The surface this nanobody covers is a short helix on a bacterial single-stranded DNA-binding protein, together with a neighbouring loop and the edge of a strand. Every structure and outcome described here is a computed prediction, not a laboratory measurement.

Target sequence: MWNNRVILSGNLVKDVEVKVTEGESSKHVANFTVAVQRPQSKDAVADFINCVAWGQPADYLGQYGKKGSHITIEGELRTRNYERDGQKVYVTEIYVSSCHVEKKKDIEESMEEE

Starting nanobody: QVQLQESGGGLVQAGGSLRLSCAVSGIRSSDAIMYWYRQAPGKQRELVAIIWMDDRTVYADSAKGRFTISRDNTKNTVYLQMDNLKPEDTAVYYCNALYNFQYYWGQGTQVTVSS

Residues are numbered sequentially along each chain, not by an antibody scheme. Each step alters the parent, meaning the best design so far. The first parent has no reliable predicted pose on the target.

## Step 1: Trp52 to Phe, Phe101 to Met

Our model estimates that replacing Trp52 with Phe and Phe101 with Met boosts binding. A defined pose now emerges. Phe52, in the binder's CDR2, rests against the target's Val18, Asp59, Gly62 and Gln63, while Met101 in CDR3 grazes the target's Gln56 and Tyr60. A smaller ring and a flexible side chain may fit the helix more easily, though neither can be credited alone. This becomes the parent.

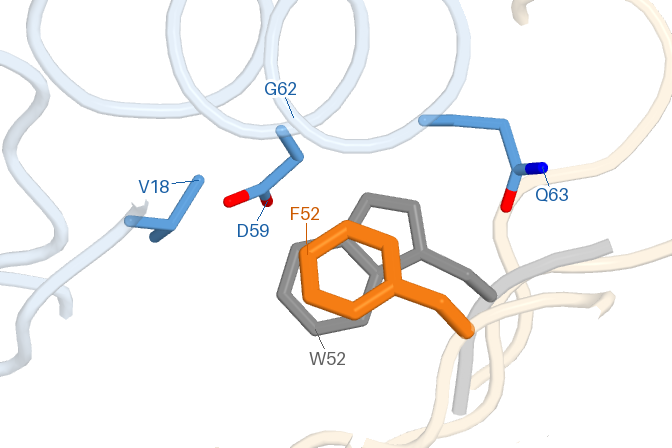
Trp52 to Phe beside the target's Val18, Asp59, Gly62 and Gln63, with the old side chain gray, the new one orange and target residues blue. These views use one predicted model apiece and draw its polar contacts as dashes; the text goes by what most predictions agree on, which may be fewer bonds.

## Step 2: Phe52 to Asp

The Phe52 to Asp variant is dropped, with far worse predicted binding. The ring that covered the target's Val18 and helix is gone, and the pose becomes uncertain. Asp offers little nonpolar surface and would bring a negative charge near the target's Asp59, both plausible penalties.

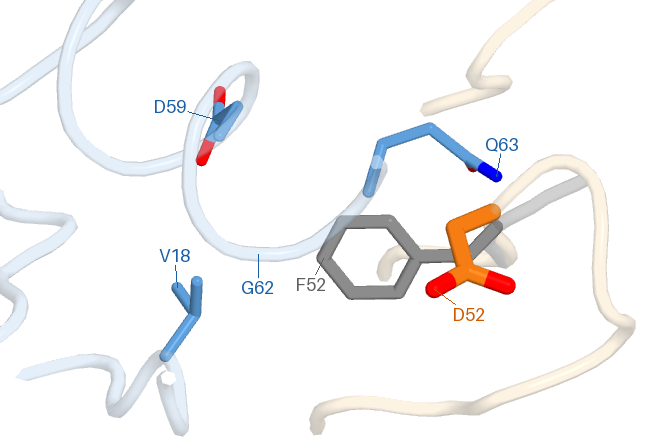
Phe52 to Asp, laid onto the parent's pose, with the target's Val18, Asp59, Gly62 and Gln63.

## Step 3: Arg28 to Lys, Asp31 to Tyr

What Arg28 to Lys and Asp31 to Tyr do to predicted binding is leave it about as it is. Neither CDR1 position holds a lasting contact with the target, before or after. The binder's Tyr103 gains a hydrogen bond to the backbone of the target's Gln56, without evident benefit. The parent stays.

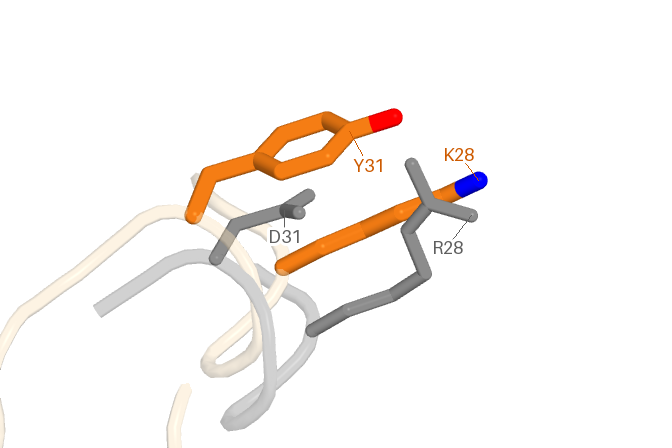
Asp31 to Tyr and Arg28 to Lys, with no target residue near enough to draw.

## Step 4: Asp31 to Tyr

With Asp31 to Tyr alone, the binder is expected to hold the target about as firmly. Neither side chain engages the target, which probably explains why trading a charge for a ring matters so little. The replacement is not kept here.

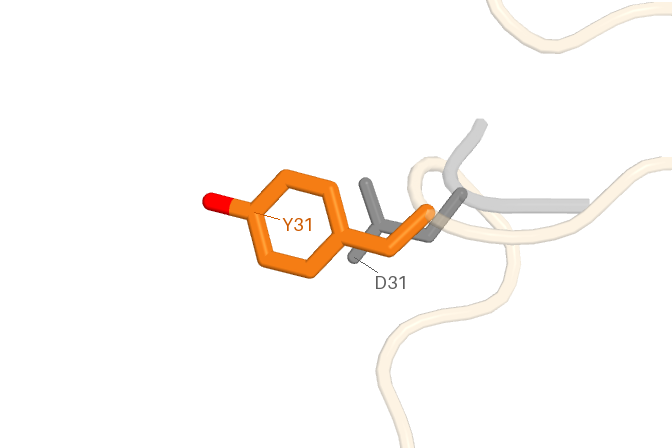
Asp31 to Tyr, with no target residue within drawing range.

## Step 5: Tyr35 to Asn, Phe52 to Leu, Tyr103 to Leu

Our model estimates that Tyr35 to Asn, Phe52 to Leu and Tyr103 to Leu together sharply diminish binding. In the parent, Tyr35 lies against the target's His28 and Asp59 and hydrogen-bonds to the latter, Phe52 covers Val18 and the helix, and Tyr103 leans on Gln56. Without these rings, no dependable pose remains. Asn may be too short to reach Asp59, but the blame cannot be apportioned. The parent stays.

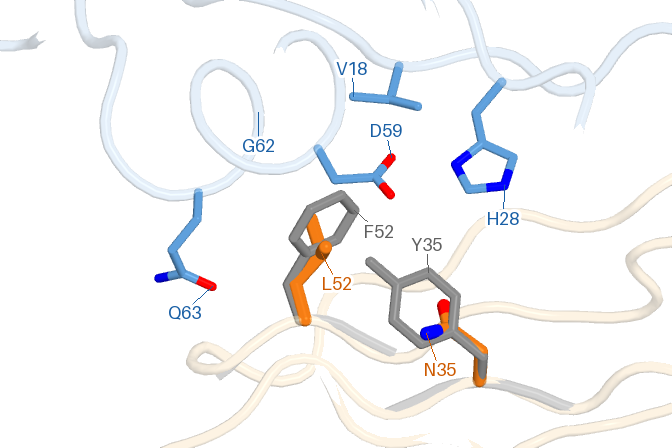
Phe52 to Leu and Tyr35 to Asn, laid onto the parent's pose, with the target's Val18, His28, Asp59, Gly62 and Gln63.

## Step 6: Ile50 to Val

The Ile50 to Val variant is dropped, as it is predicted to bind far worse. Ile50 in CDR2 sits against the target's His28, and with Val the model cannot place the binder reliably. That contact alone does not explain so large an effect from removing one carbon.

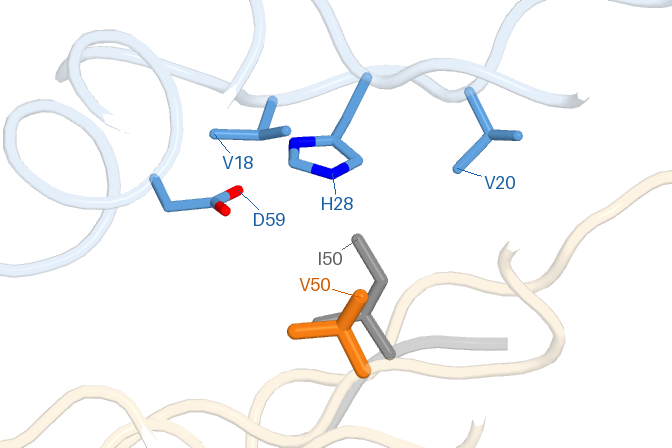
Ile50 to Val near the target's Val18, Val20, His28 and Asp59.

## Step 7: Asp31 to Tyr, Asn100 to Gly, Tyr103 to Ala

What Asp31 to Tyr, Asn100 to Gly and Tyr103 to Ala do to predicted binding is strengthen it. Tyr31 still stays clear of the target. Gly100 brushes the target's Tyr60 and Tyr64, where Asn made no lasting contact, and Ala103 only skims Gln56, which the old ring pressed against.

The binder's Tyr35 now meets that glutamine, its Asn96 hydrogen-bonds to it, and Met101 settles onto the target's Tyr60, although Phe52 leaves Gly62. Trimming CDR3 may let it approach the helix more closely. Tyr31 was neutral alone, which points to the CDR3 pair without separating them. All three enter the parent.

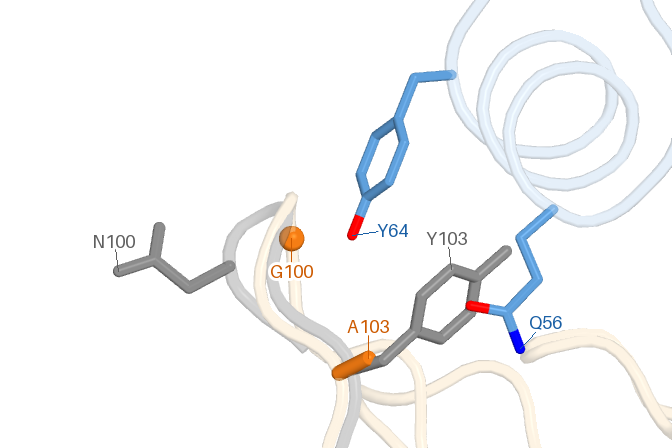
Tyr103 to Ala and Asn100 to Gly, with the old binder laid onto the new pose, beside the target's Gln56 and Tyr64.

## Step 8: Ile33 to Ser, Met53 to Leu, Asn96 to Gln

With Ile33 to Ser, Met53 to Leu and Asn96 to Gln, the binder is expected to hold the target far less firmly. In the parent, Ile33 touches the target's Asp59 and Gln63, Met53 lies along Gln63 and hydrogen-bonds to it through its own backbone, and Asn96 bonds to Gln56. The variant has no trustworthy pose. Lost bulk, new branching or a longer amide could each spoil the fit. None is kept.

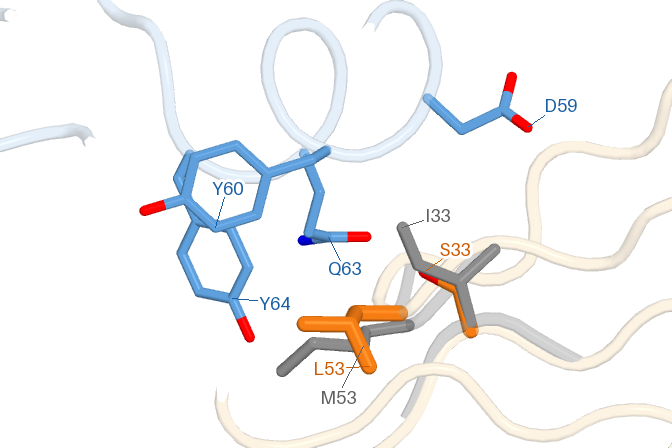
Met53 to Leu and Ile33 to Ser, laid onto the parent's pose, with the target's Asp59, Tyr60, Gln63 and Tyr64.

## Step 9: Ile50 to Thr

Our model estimates that Ile50 to Thr boosts binding. Thr still sits against the target's His28, but the pose shifts. Met101 gains the target's Pro57, Phe52 parts from Val18 and Gln63, and the binder's Arg56 loses its hydrogen bond to the backbone of Gly62.

Thr is about the size of Val, which fared badly on an earlier parent, so size alone is an unlikely explanation. Its hydroxyl may suit the polar surroundings, although no hydrogen bond from it to the target appears. Thr50 joins the parent.

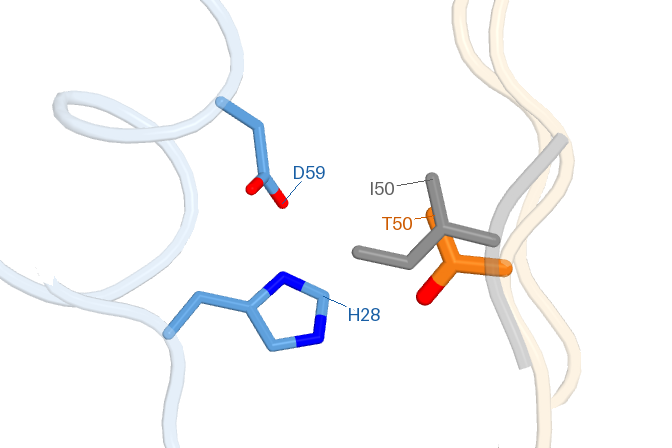
Ile50 to Thr beside the target's His28 and Asp59.

## Step 10: Tyr35 to Arg, Tyr59 to Ser

The variant with Tyr35 to Arg and Tyr59 to Ser is dropped, with far worse predicted binding. Tyr35 had lain against the target's Gln56 and Asp59, hydrogen-bonding to the aspartate, whereas the binder's Tyr59 only grazed Ser26. No convincing pose survives. The richer contacts make Tyr35 the likelier loss, but Tyr59 may also support CDR2.

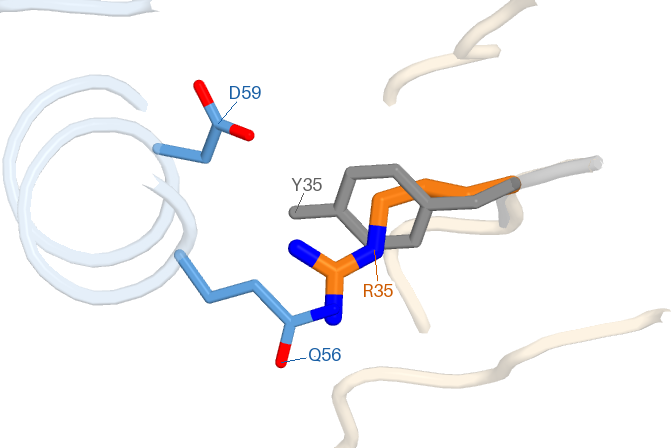
Tyr35 to Arg, laid onto the parent's pose, with the target's Gln56 and Asp59.

## Step 11: Tyr35 to Lys

What Tyr35 to Lys does to predicted binding is weaken it greatly. Lys forms a salt bridge with the target's Asp59 and touches His28, but gives up the ring's contact with Gln56, and the pose shifts. The binder's Leu47 and Phe52 reach the target's Val20 and Val18, and Thr50 hydrogen-bonds to His28. Meanwhile its Asn96 and Asp61 lose their bonds to Gln56 and Ser26, and Met101 leaves Pro57.

Complementary charge apparently cannot substitute for a rigid ring that both packs and donates a hydrogen bond. Tyr35 stays.

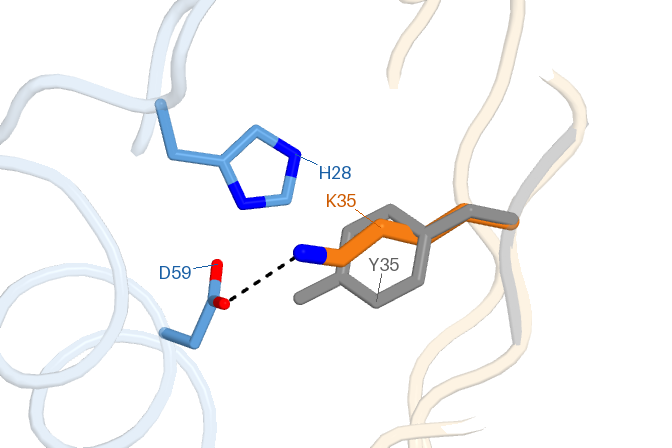
Tyr35 to Lys, with the old binder laid onto the new pose, beside the target's His28 and Asp59.

## Step 12: Phe52 to Val

With Phe52 to Val, the binder is expected to hold the target about as firmly. Val touches the target's Gln63 where Phe touched Asp59, and the binder's Asp61 loses its backbone hydrogen bond to Ser26. In this pose a smaller nonpolar side chain seems sufficient, but with nothing gained, Phe52 stays.

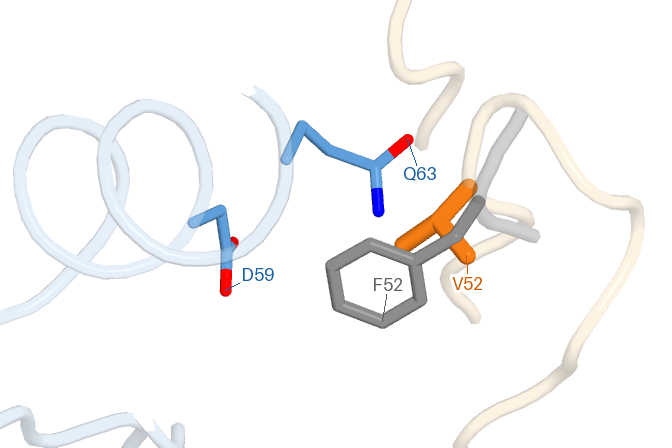
Phe52 to Val beside the target's Asp59 and Gln63.

## Step 13: Tyr59 to Val, Gly100 to Ala

Our model estimates that Tyr59 to Val and Gly100 to Ala greatly diminish binding. Their light contacts vanish, with the target's Ser26 and with its Tyr60 and Tyr64 respectively, and Met101 comes off Pro57. Ala may crowd the helix or restrict a bend that Gly allows, though the loss of Tyr59 could matter too. The parent stays.

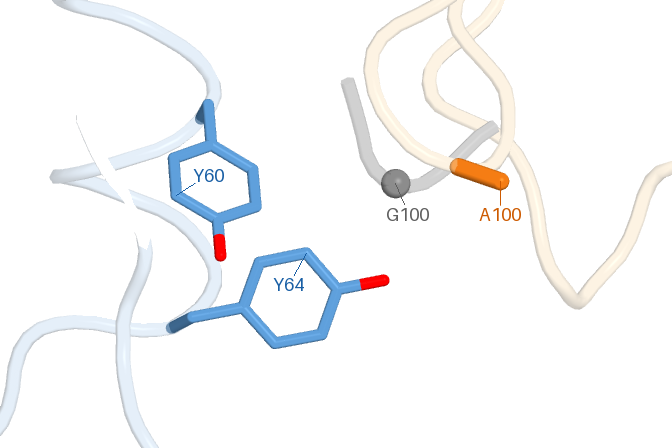
Gly100 to Ala near the target's Tyr60 and Tyr64.

## Step 14: Val58 to Ile

The Val58 to Ile variant is a keeper, predicted to bind better. Both side chains rest on the target's Val20 and His28, and Phe52 now regains Gln63. The extra carbon probably fills the space against the target's loop more snugly while preserving Val's branching near the backbone. This becomes the parent.

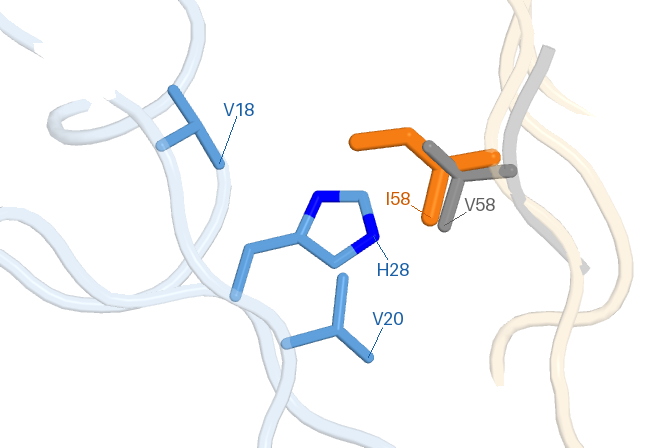
Val58 to Ile beside the target's Val18, Val20 and His28.

## Step 15: Phe52 to Tyr, Arg56 to Gln, Ile58 to Leu

What Phe52 to Tyr, Arg56 to Gln and Ile58 to Leu do to predicted binding is weaken it. Tyr52 hydrogen-bonds to the target's His28 and Asp59 but leaves Gln63. The binder's position 56 loses its faint touch on Gly62, Leu58 keeps Val20 and His28, and the binder's Tyr99 picks up the target's Met111. The contacts do not single out a cause, and added hydrogen bonds evidently guarantee no gain. The parent stays.

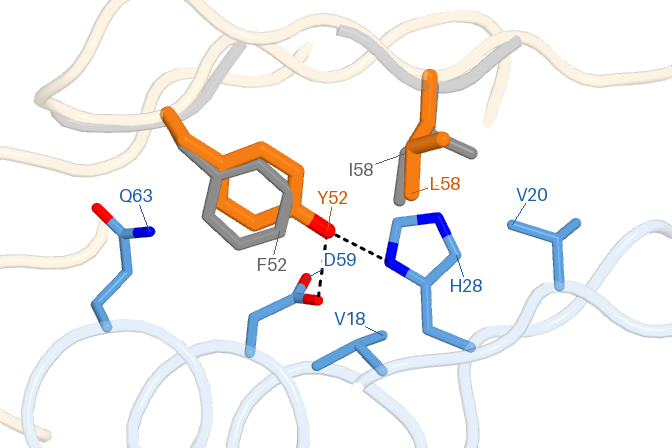
Phe52 to Tyr and Ile58 to Leu with the target's Val18, Val20, His28, Asp59 and Gln63.

## Step 16: Ile33 to Pro, Phe52 to Val

With Ile33 to Pro and Phe52 to Val, the binder is expected to hold the target far less firmly. Both old side chains lay against the target's Asp59 and Gln63, and without them the pose is unresolved. Val52 was tolerated on an earlier parent, so suspicion falls on Pro, which can distort a strand, or on shrinking both neighbours at once. Neither is kept.

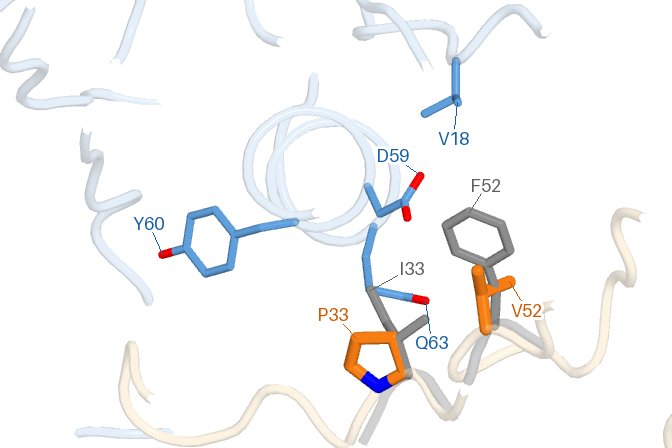
Ile33 to Pro and Phe52 to Val, laid onto the parent's pose, with the target's Val18, Asp59, Tyr60 and Gln63.

## What the target asks of a binder

The best design comes from step 14 and carries Tyr31, Thr50, Phe52, Ile58, Gly100, Met101 and Ala103. It has a confident modelled interface and is predicted to bind far better than the start.

Final nanobody: QVQLQESGGGLVQAGGSLRLSCAVSGIRSSYAIMYWYRQAPGKQRELVATIFMDDRTIYADSAKGRFTISRDNTKNTVYLQMDNLKPEDTAVYYCNALYGMQAYWGQGTQVTVSS

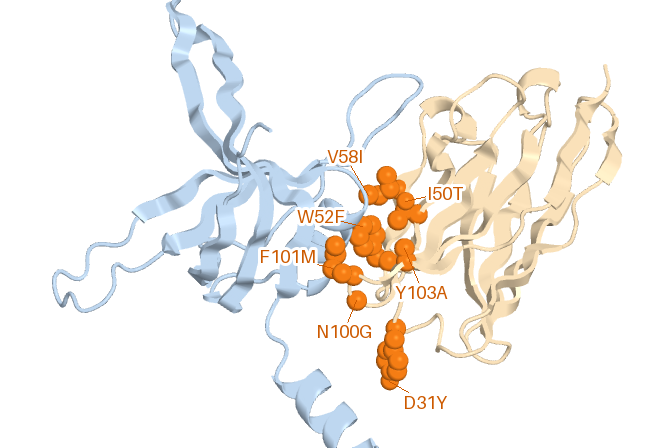
The final complex, with the target pale blue, the binder pale orange and side chains that differ from the start as orange spheres.

Along the target's helix, the predictions favor Tyr at binder position 35, covering Gln56 and hydrogen-bonding to Asp59, with nonpolar Ile33, Phe52 and Met53 around Asp59, Gln63 and Tyr64. The binder's Tyr37 and Asn96 also hydrogen-bond to Gln56, with Leu98 alongside. In CDR3, the favored combination places small residues at 100 and 103 and flexible Met101 against the target's Pro57, Tyr60 and Cys99.

At the target's loop, they favor the binder's Ile58 against Val20 and His28, and its small polar Thr50 joining Leu47 on His28. Framework Asp61 adds hydrogen bonds to Gly23 and Ser26. Binder positions 28 and 31 appear to contribute little.

The predictions argue against Lys at 35, Asp at 52 and Val at 50 and, less certainly, against replacing Ile33 or Tyr59 or enlarging Gly100. Overall they favor close, well-shaped packing over an added charge pair or hydrogen bond that disturbs the existing fit.